# Nanobody mutations against a Bradyrhizobium proteic killer suppression protein

Target, proteic killer suppression protein from Bradyrhizobium: MIRNFKGKFAEPILQGRRVPKGFPANLAKVARRKLIMVDAATFLEALNSPPGNRLEALRGDLAGKHSIRINDQWRVVFRWTDAGPEDVEMIDYH

Starting nanobody binder, numbered sequentially along its chain: QVKLQESGGGLVQPGESLTLSCAVSVRISDLLFVGWYRQAPGKQREMVASIYSRGSIDYLDSVKGRFTVSRDNTKNTVKLQMNSLKPEDTAIYYCNAYLIRGRKFYEYWGQGTQVTVSS

A model of the two together, with the target as the first chain:
Amino acid sequence: MIRNFKGKFAEPILQGRRVPKGFPANLAKVARRKLIMVDAATFLEALNSPPGNRLEALRGDLAGKHSIRINDQWRVVFRWTDAGPEDVEMIDYH
Amino acid sequence: QVKLQESGGGLVQPGESLTLSCAVSVRISDLLFVGWYRQAPGKQREMVASIYSRGSIDYLDSVKGRFTVSRDNTKNTVKLQMNSLKPEDTAIYYCNAYLIRGRKFYEYWGQGTQVTVSS
Repeated sequence: MIRNFKGKFAEPILQGRRVPKGFPANLAKVARRKLIMVDAATFLEALNSPPGNRLEALRGDLAGKHSIRINDQWRVVFRWTDAGPEDVEMIDYH
Repeated sequence: QVKLQESGGGLVQPGESLTLSCAVSVRISDLLFVGWYRQAPGKQREMVASIYSRGSIDYLDSVKGRFTVSRDNTKNTVKLQMNSLKPEDTAIYYCNAYLIRGRKFYEYWGQGTQVTVSS
């Protein structure tokens, strides 16, 4: 279960609320499904499926975080902890 | 293994209603997502309506207000009430389910049921 969110996009989209300005409205349903998968996963490696998630450990300024893809540009980014995913956010990552 | 079997498709006139049903071989409460997709000839399969395990629902924008998805956990069925049907709703409708078991998500599909709305 997601412990907390970062930024303005992830929480409203997970809850099915109005899509915040700055996030592509046409991606909202795909993004919501990805957030639900992050919320439901009890093991990090579950997020390797489906393969289109392309689960990735991040580097640099985002070291210690992981991402799964919404599309070629947007990702769900989070810190995986034993208590659940933290700092869950959606980032334009092109 | 999860099995999904659709029923309730048919031929109707514009403006009429149909109810699709999907029998699910596991408890619906164990599914992360369950719902309906459709595919018209020459088009890609698209999500029509989806229920996730916590009860929230997504609809394709073009069916909002006309279609209602519901689940009956006692009967292990998922239903799609389709009102005010239009020729553009003509498609094969598929039941679809997702679940997590252990360290993997699994996806399942029914065989499909044809819905035809005459012009």

All structures and binding effects here are computed; none are measured.

## CDR contacts around the target's M37

Q: What is the expected binding outcome of R54A with F105I?

A: Probably greatly diminished binding. The binder's F105, in CDR3, rests against target M37 and A46 and makes a backbone hydrogen bond to S49, while R54 in CDR2 has no lasting contact. The variant cannot be placed reliably on the target. Losing the broad aromatic ring is a plausible cause, though this trial cannot separate the mutations. The starting sequence remains the working design.

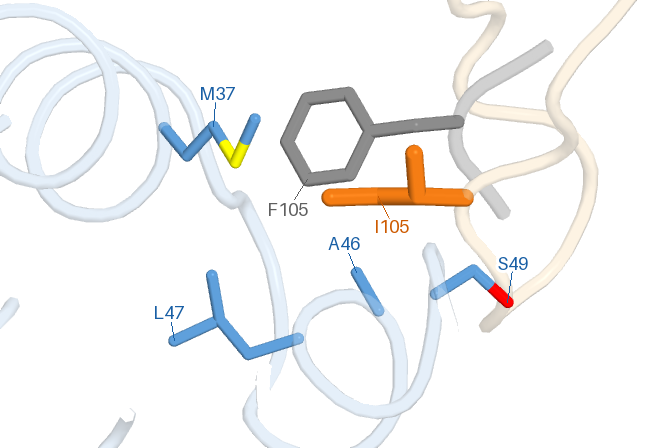
F105I beside target M37, A46, L47 and S49, with the old side chain gray, the new one orange and target residues blue. Each close-up shows one of several predicted models, with close polar atoms joined by dashes; some don't hold up in repeat predictions, and the text doesn't count them.

Q: How do R54T and G102E alter the predicted interaction?

A: It is diminished, and both are dropped. G102 in CDR3 grazes target T42 and F43, whereas neither new residue holds a contact. Binder S50 loses its hydrogen bond to target R33, and binder R103 its packing against E45. These indirect losses suggest a shifted fit, which either mutation could cause.

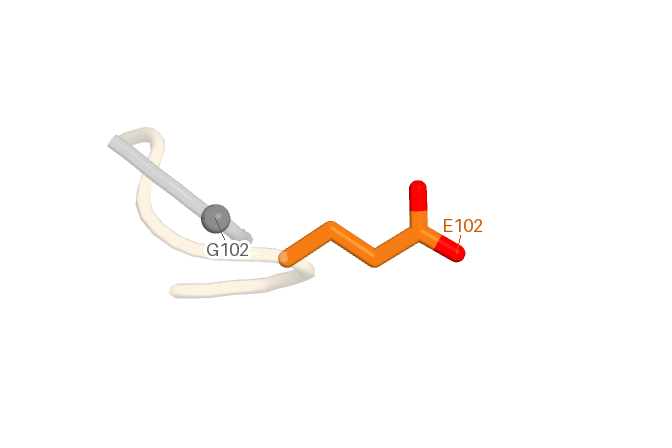
G102E, with no target residue close enough to draw.

Q: With F33Y, is the binder predicted to become less sticky toward the target?

A: Yes, much less sticky, so F33 stays. This CDR1 ring lies against target R33, I36 and M37, but tyrosine keeps no stable contact. The binder's S50 hydrogen bond and R103 packing against E45 also go. The added hydroxyl may be poorly accommodated on this largely nonpolar surface.

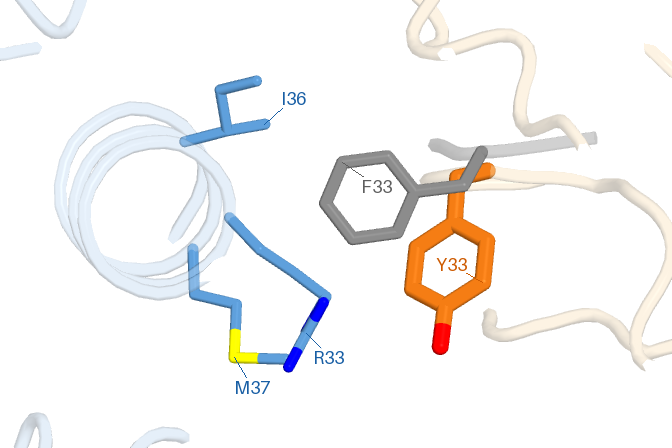
F33Y with target R33, I36 and M37.

Q: What should we expect from D58Y with F105L?

A: Probably far weaker binding, and neither is kept. The binder's D58 in CDR2 forms a salt bridge with target R32, which uncharged tyrosine cannot do, and leucine removes the ring beside target M37 and A46. No dependable complex emerges, and either loss could be responsible.

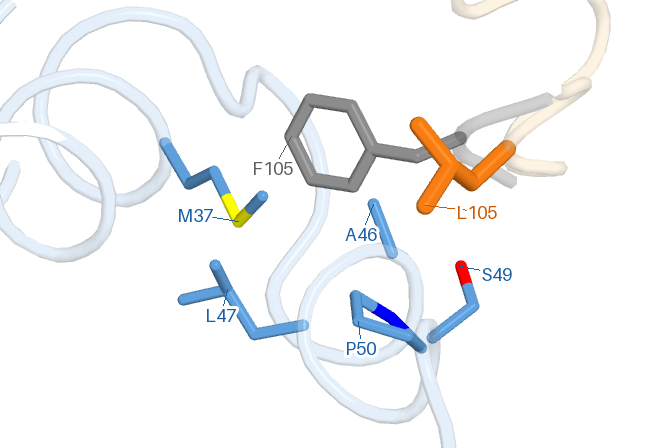
F105L laid onto the earlier design's pose, with target M37, A46, L47, S49 and P50.

Q: What do L32F and F105D do to the modelled interaction?

A: They diminish it sharply and are discarded. The binder's L32 in CDR1 sits against target I36 and A40. Phenylalanine adds bulk there, while aspartate brings a charge to the nonpolar site of F105. Both are plausible mismatches, but the variant's position is too uncertain to show new contacts.

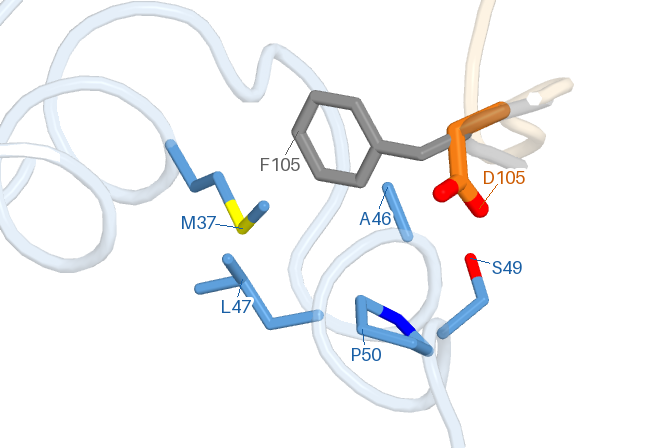
F105D laid onto the earlier design's pose, with target M37, A46, L47, S49 and P50.

## Around the target's K29, A40 and S49

Q: Is the binder expected to be less sticky with Y59K?

A: No, about equally sticky, and the working design is unchanged. Y59 in CDR2 only brushes target K29. The lysine variant makes a backbone hydrogen bond to K29, and binder F105 gains packing against S49. These extra contacts bring no clear predicted benefit.

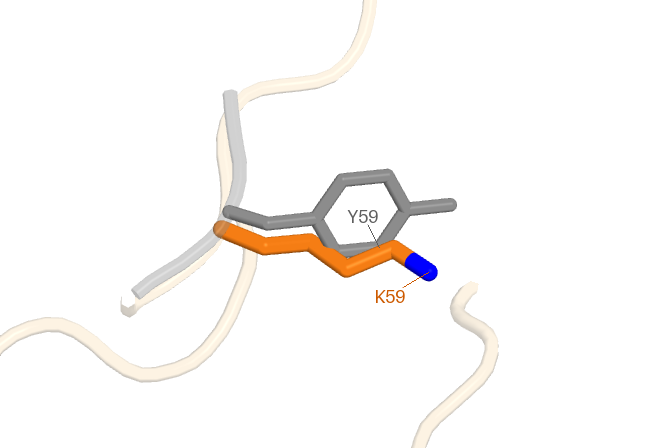
Y59K, with no target residue near enough to show.

Q: What is the likely outcome of R54W with K104D?

A: Probably much poorer binding, so both are set aside. Tryptophan replaces the binder's unengaged R54, and aspartate reverses the charge of K104, which lies against target S49 from CDR3. The prediction settles on no reliable arrangement. Repulsion from the target's E45 is conceivable, but the tryptophan could also be the cause.

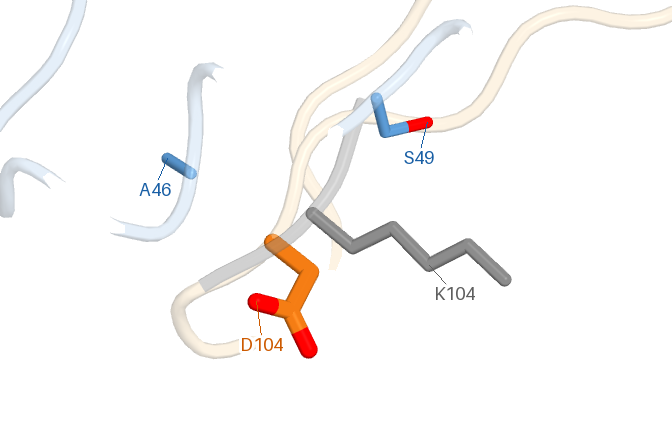
K104D with target A46 and S49.

Q: How does L32F alone alter the predicted interaction?

A: It is greatly diminished, and leucine stays. In place of the binder's fit against target I36 and A40, there is no trustworthy binding position at all. The space probably suits a branched side chain better than a rigid ring. L32F could therefore account for its earlier pairing's result even without F105D.

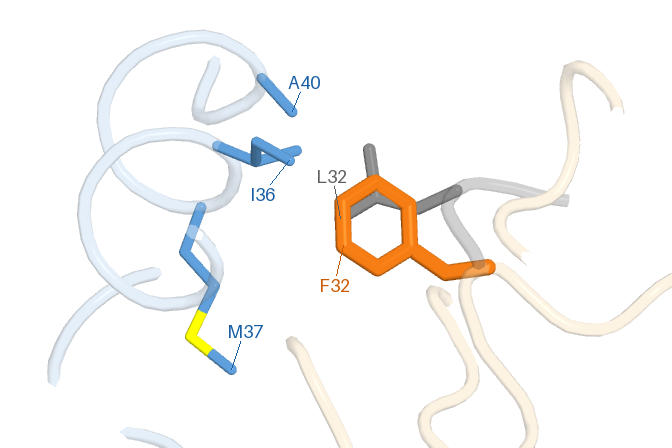
L32F with target I36, M37 and A40.

Q: Does G102V make the binder less sticky in the prediction?

A: No, about equally sticky, and glycine is retained. Like glycine, valine only skims the target's loop residues T42 and F43. This CDR3 position seems to tolerate a small nonpolar side chain without making use of it.

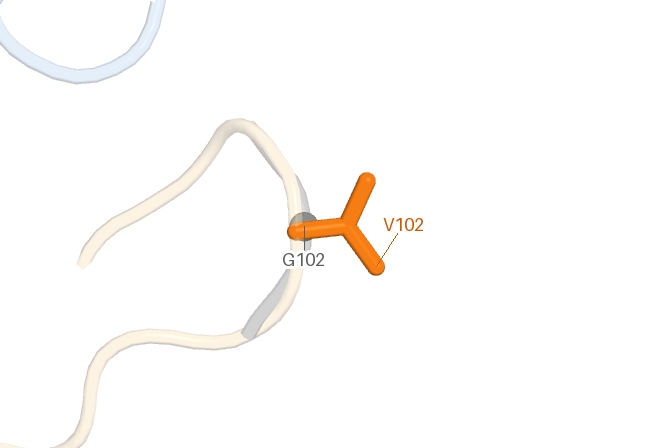
G102V, with no target residue within drawing range.

## The target helix from R32 to A40

Q: What is the expected outcome of F33W with S56G?

A: Probably improved binding, and the pair enters the working design. The binder's W33 meets target R33, I36 and M37, as phenylalanine did. In CDR2, glycine gives up the hydrogen bond from S56 to target R32 and keeps only a faint contact. Tryptophan may cover the helix more fully, or glycine may relax the loop; neither is tested alone. Tryptophan's fit does suggest that size was not tyrosine's problem.

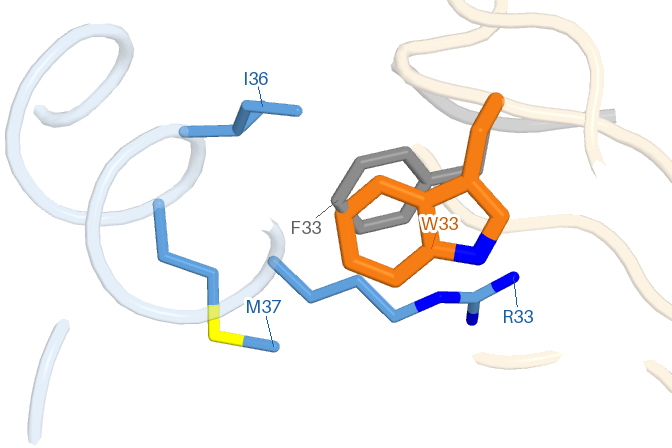
F33W with target R33, I36 and M37.

Q: How does I100L change the modelled interaction?

A: It is enhanced, and L100 is carried forward. Both side chains reach from CDR3 to target A40, so the contacts do not explain the gain. Leucine branches farther from the backbone and may settle more comfortably against the small alanine.

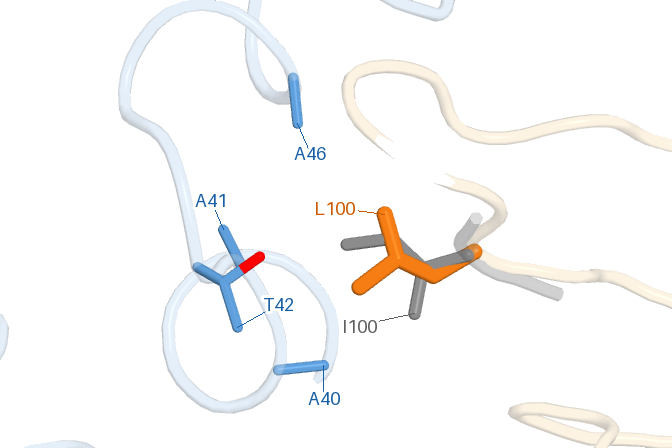
I100L with target A40, A41, T42 and A46.

Q: With Y52K and Y59R, is the binder predicted to be less sticky?

A: Yes, far less, and neither is adopted. The binder's Y52 in CDR2 lies against target R32 and I36, while Y59 just reaches K29. The variant finds no convincing placement. Both mutations add positive charge near a positive surface. Since position 59 tolerated lysine, Y52K is the likelier cause, though it is not isolated.

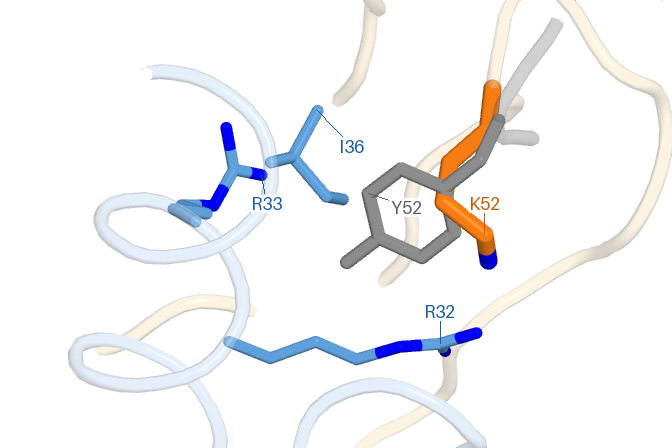
Y52K with target R32, R33 and I36.

## CDR3 near the target's F43 to P50

Q: What binding outcome is expected of R103L with K104A?

A: Probably much weaker binding, so both original residues stay. The binder's R103 lies against target F43 and E45 and forms a salt bridge with E45; leucine keeps only F43. Alanine trades K104's packing against target S49 for glancing contact with A46 and S49, and binder L100 loses A40. The missing salt bridge probably matters, but both mutations may loosen the loop.

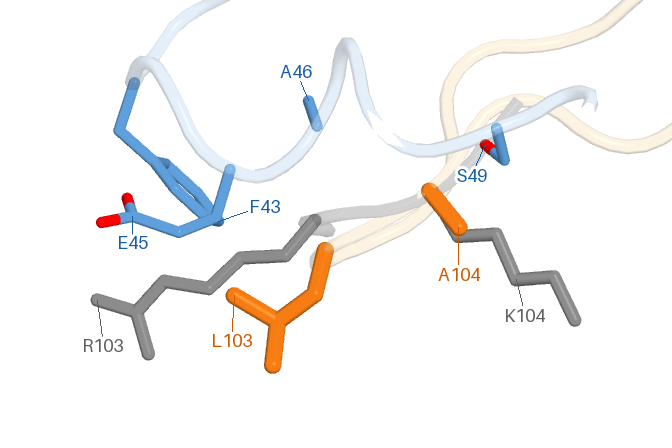
R103L and K104A with target F43, E45, A46 and S49.

Q: How does F105L alone affect the predicted interaction?

A: It is greatly diminished, and F105 is retained. In the working design, the ring contacts target M37, A41, A46, L47 and S49. Leucine keeps M37 and S49, including the backbone hydrogen bond, but loses the others. Binder L32 also parts from target I36, and the binder's framework Y37 from target R33. The ring apparently fills a site that leucine cannot, consistent with the earlier isoleucine and aspartate pairings.

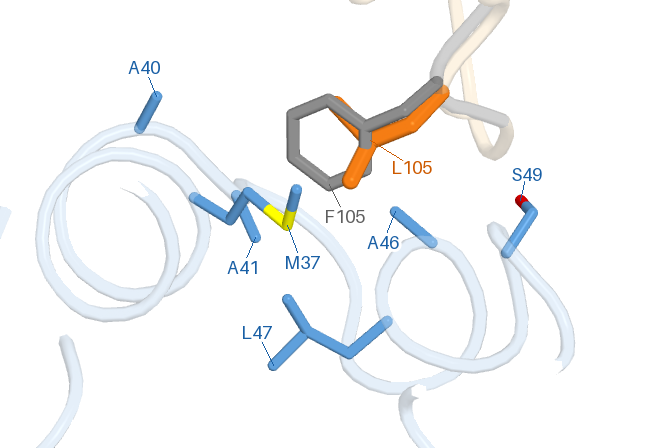
F105L with target M37, A40, A41, A46, L47 and S49.

Q: Is the binder expected to become less sticky with Y98M?

A: No, stickier, and M98 joins the working design. This CDR3 position switches its contact from target M37 to P50. Binder R54 now lies against target L14 and I36, while binder L32 loses I36. Flexible methionine may suit the nonpolar proline and let the binder settle differently, so the gain need not be local.

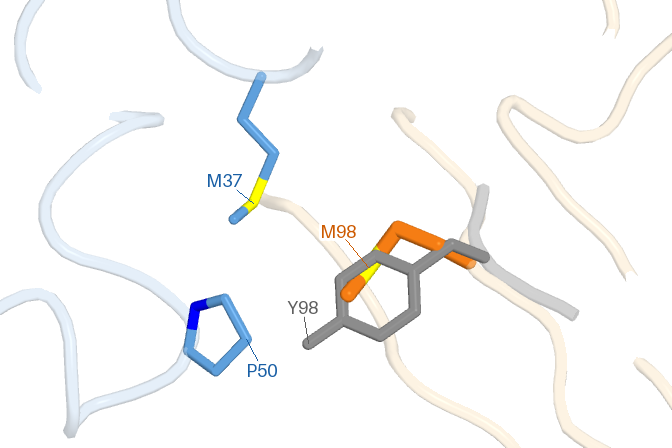
Y98M with target M37 and P50.

## CDR2 beside the target's R32 and R33

Q: What is the expected outcome of Y52R?

A: Probably greatly diminished binding, so tyrosine stays. The binder's Y52 now rests against target R32, R33 and I36, whereas the arginine variant yields no credible complex. As with lysine, a positive side chain probably meets repulsion from the target's arginines while giving up the ring's packing.

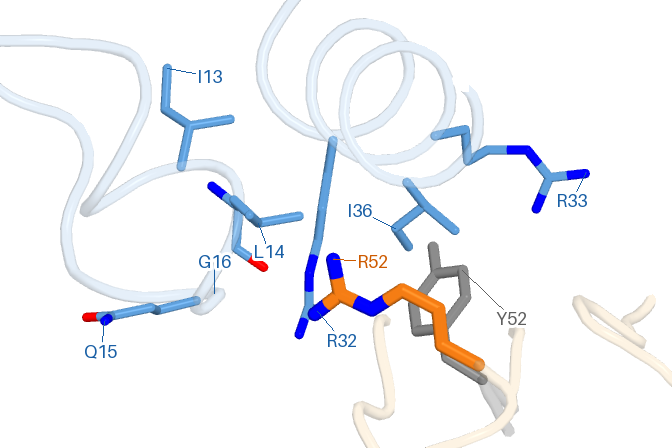
Y52R laid onto the earlier design's pose, with target residues including L14, R32, R33 and I36.

## The whole interface

The best design carries F33W, S56G, Y98M and I100L, and is predicted to bind far better than the start, with a confidently modelled interface.

Its sequence is: QVKLQESGGGLVQPGESLTLSCAVSVRISDLLWVGWYRQAPGKQREMVASIYSRGGIDYLDSVKGRFTVSRDNTKNTVKLQMNSLKPEDTAIYYCNAMLLRGRKFYEYWGQGTQVTVSS

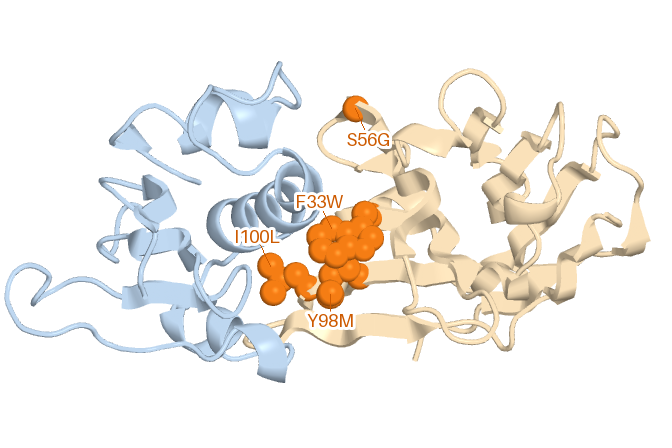
The final complex, with the target pale blue, the binder pale orange and side chains that differ from the start as orange spheres.

Q: What does this target want from a binder?

A: The predictions favor nonpolar coverage of the target helix around I36, M37 and A40, flanked by complementary charges. On the binder, that means leucines at 32 and 100, tryptophan at 33 (tested together with G56) and tyrosine at 52. Phenylalanine at 105 fills the site bounded by target M37, A41, A46 and L47, and methionine at 98 reaches target P50.

The final model pairs binder D58 with target R32, D61 with K29, R103 with E45, and R54 with D39, although no trial isolates these salt bridges. Binder Y37, S50 and N96 hydrogen-bond to target R33. Binder positions 59 and 102 show some tolerance, with no clear predicted gain.

The predictions argue against phenylalanine at binder position 32, tyrosine at 33, positive charge at 52, smaller nonaromatic residues at 105, and removing the R103 and K104 side chains together.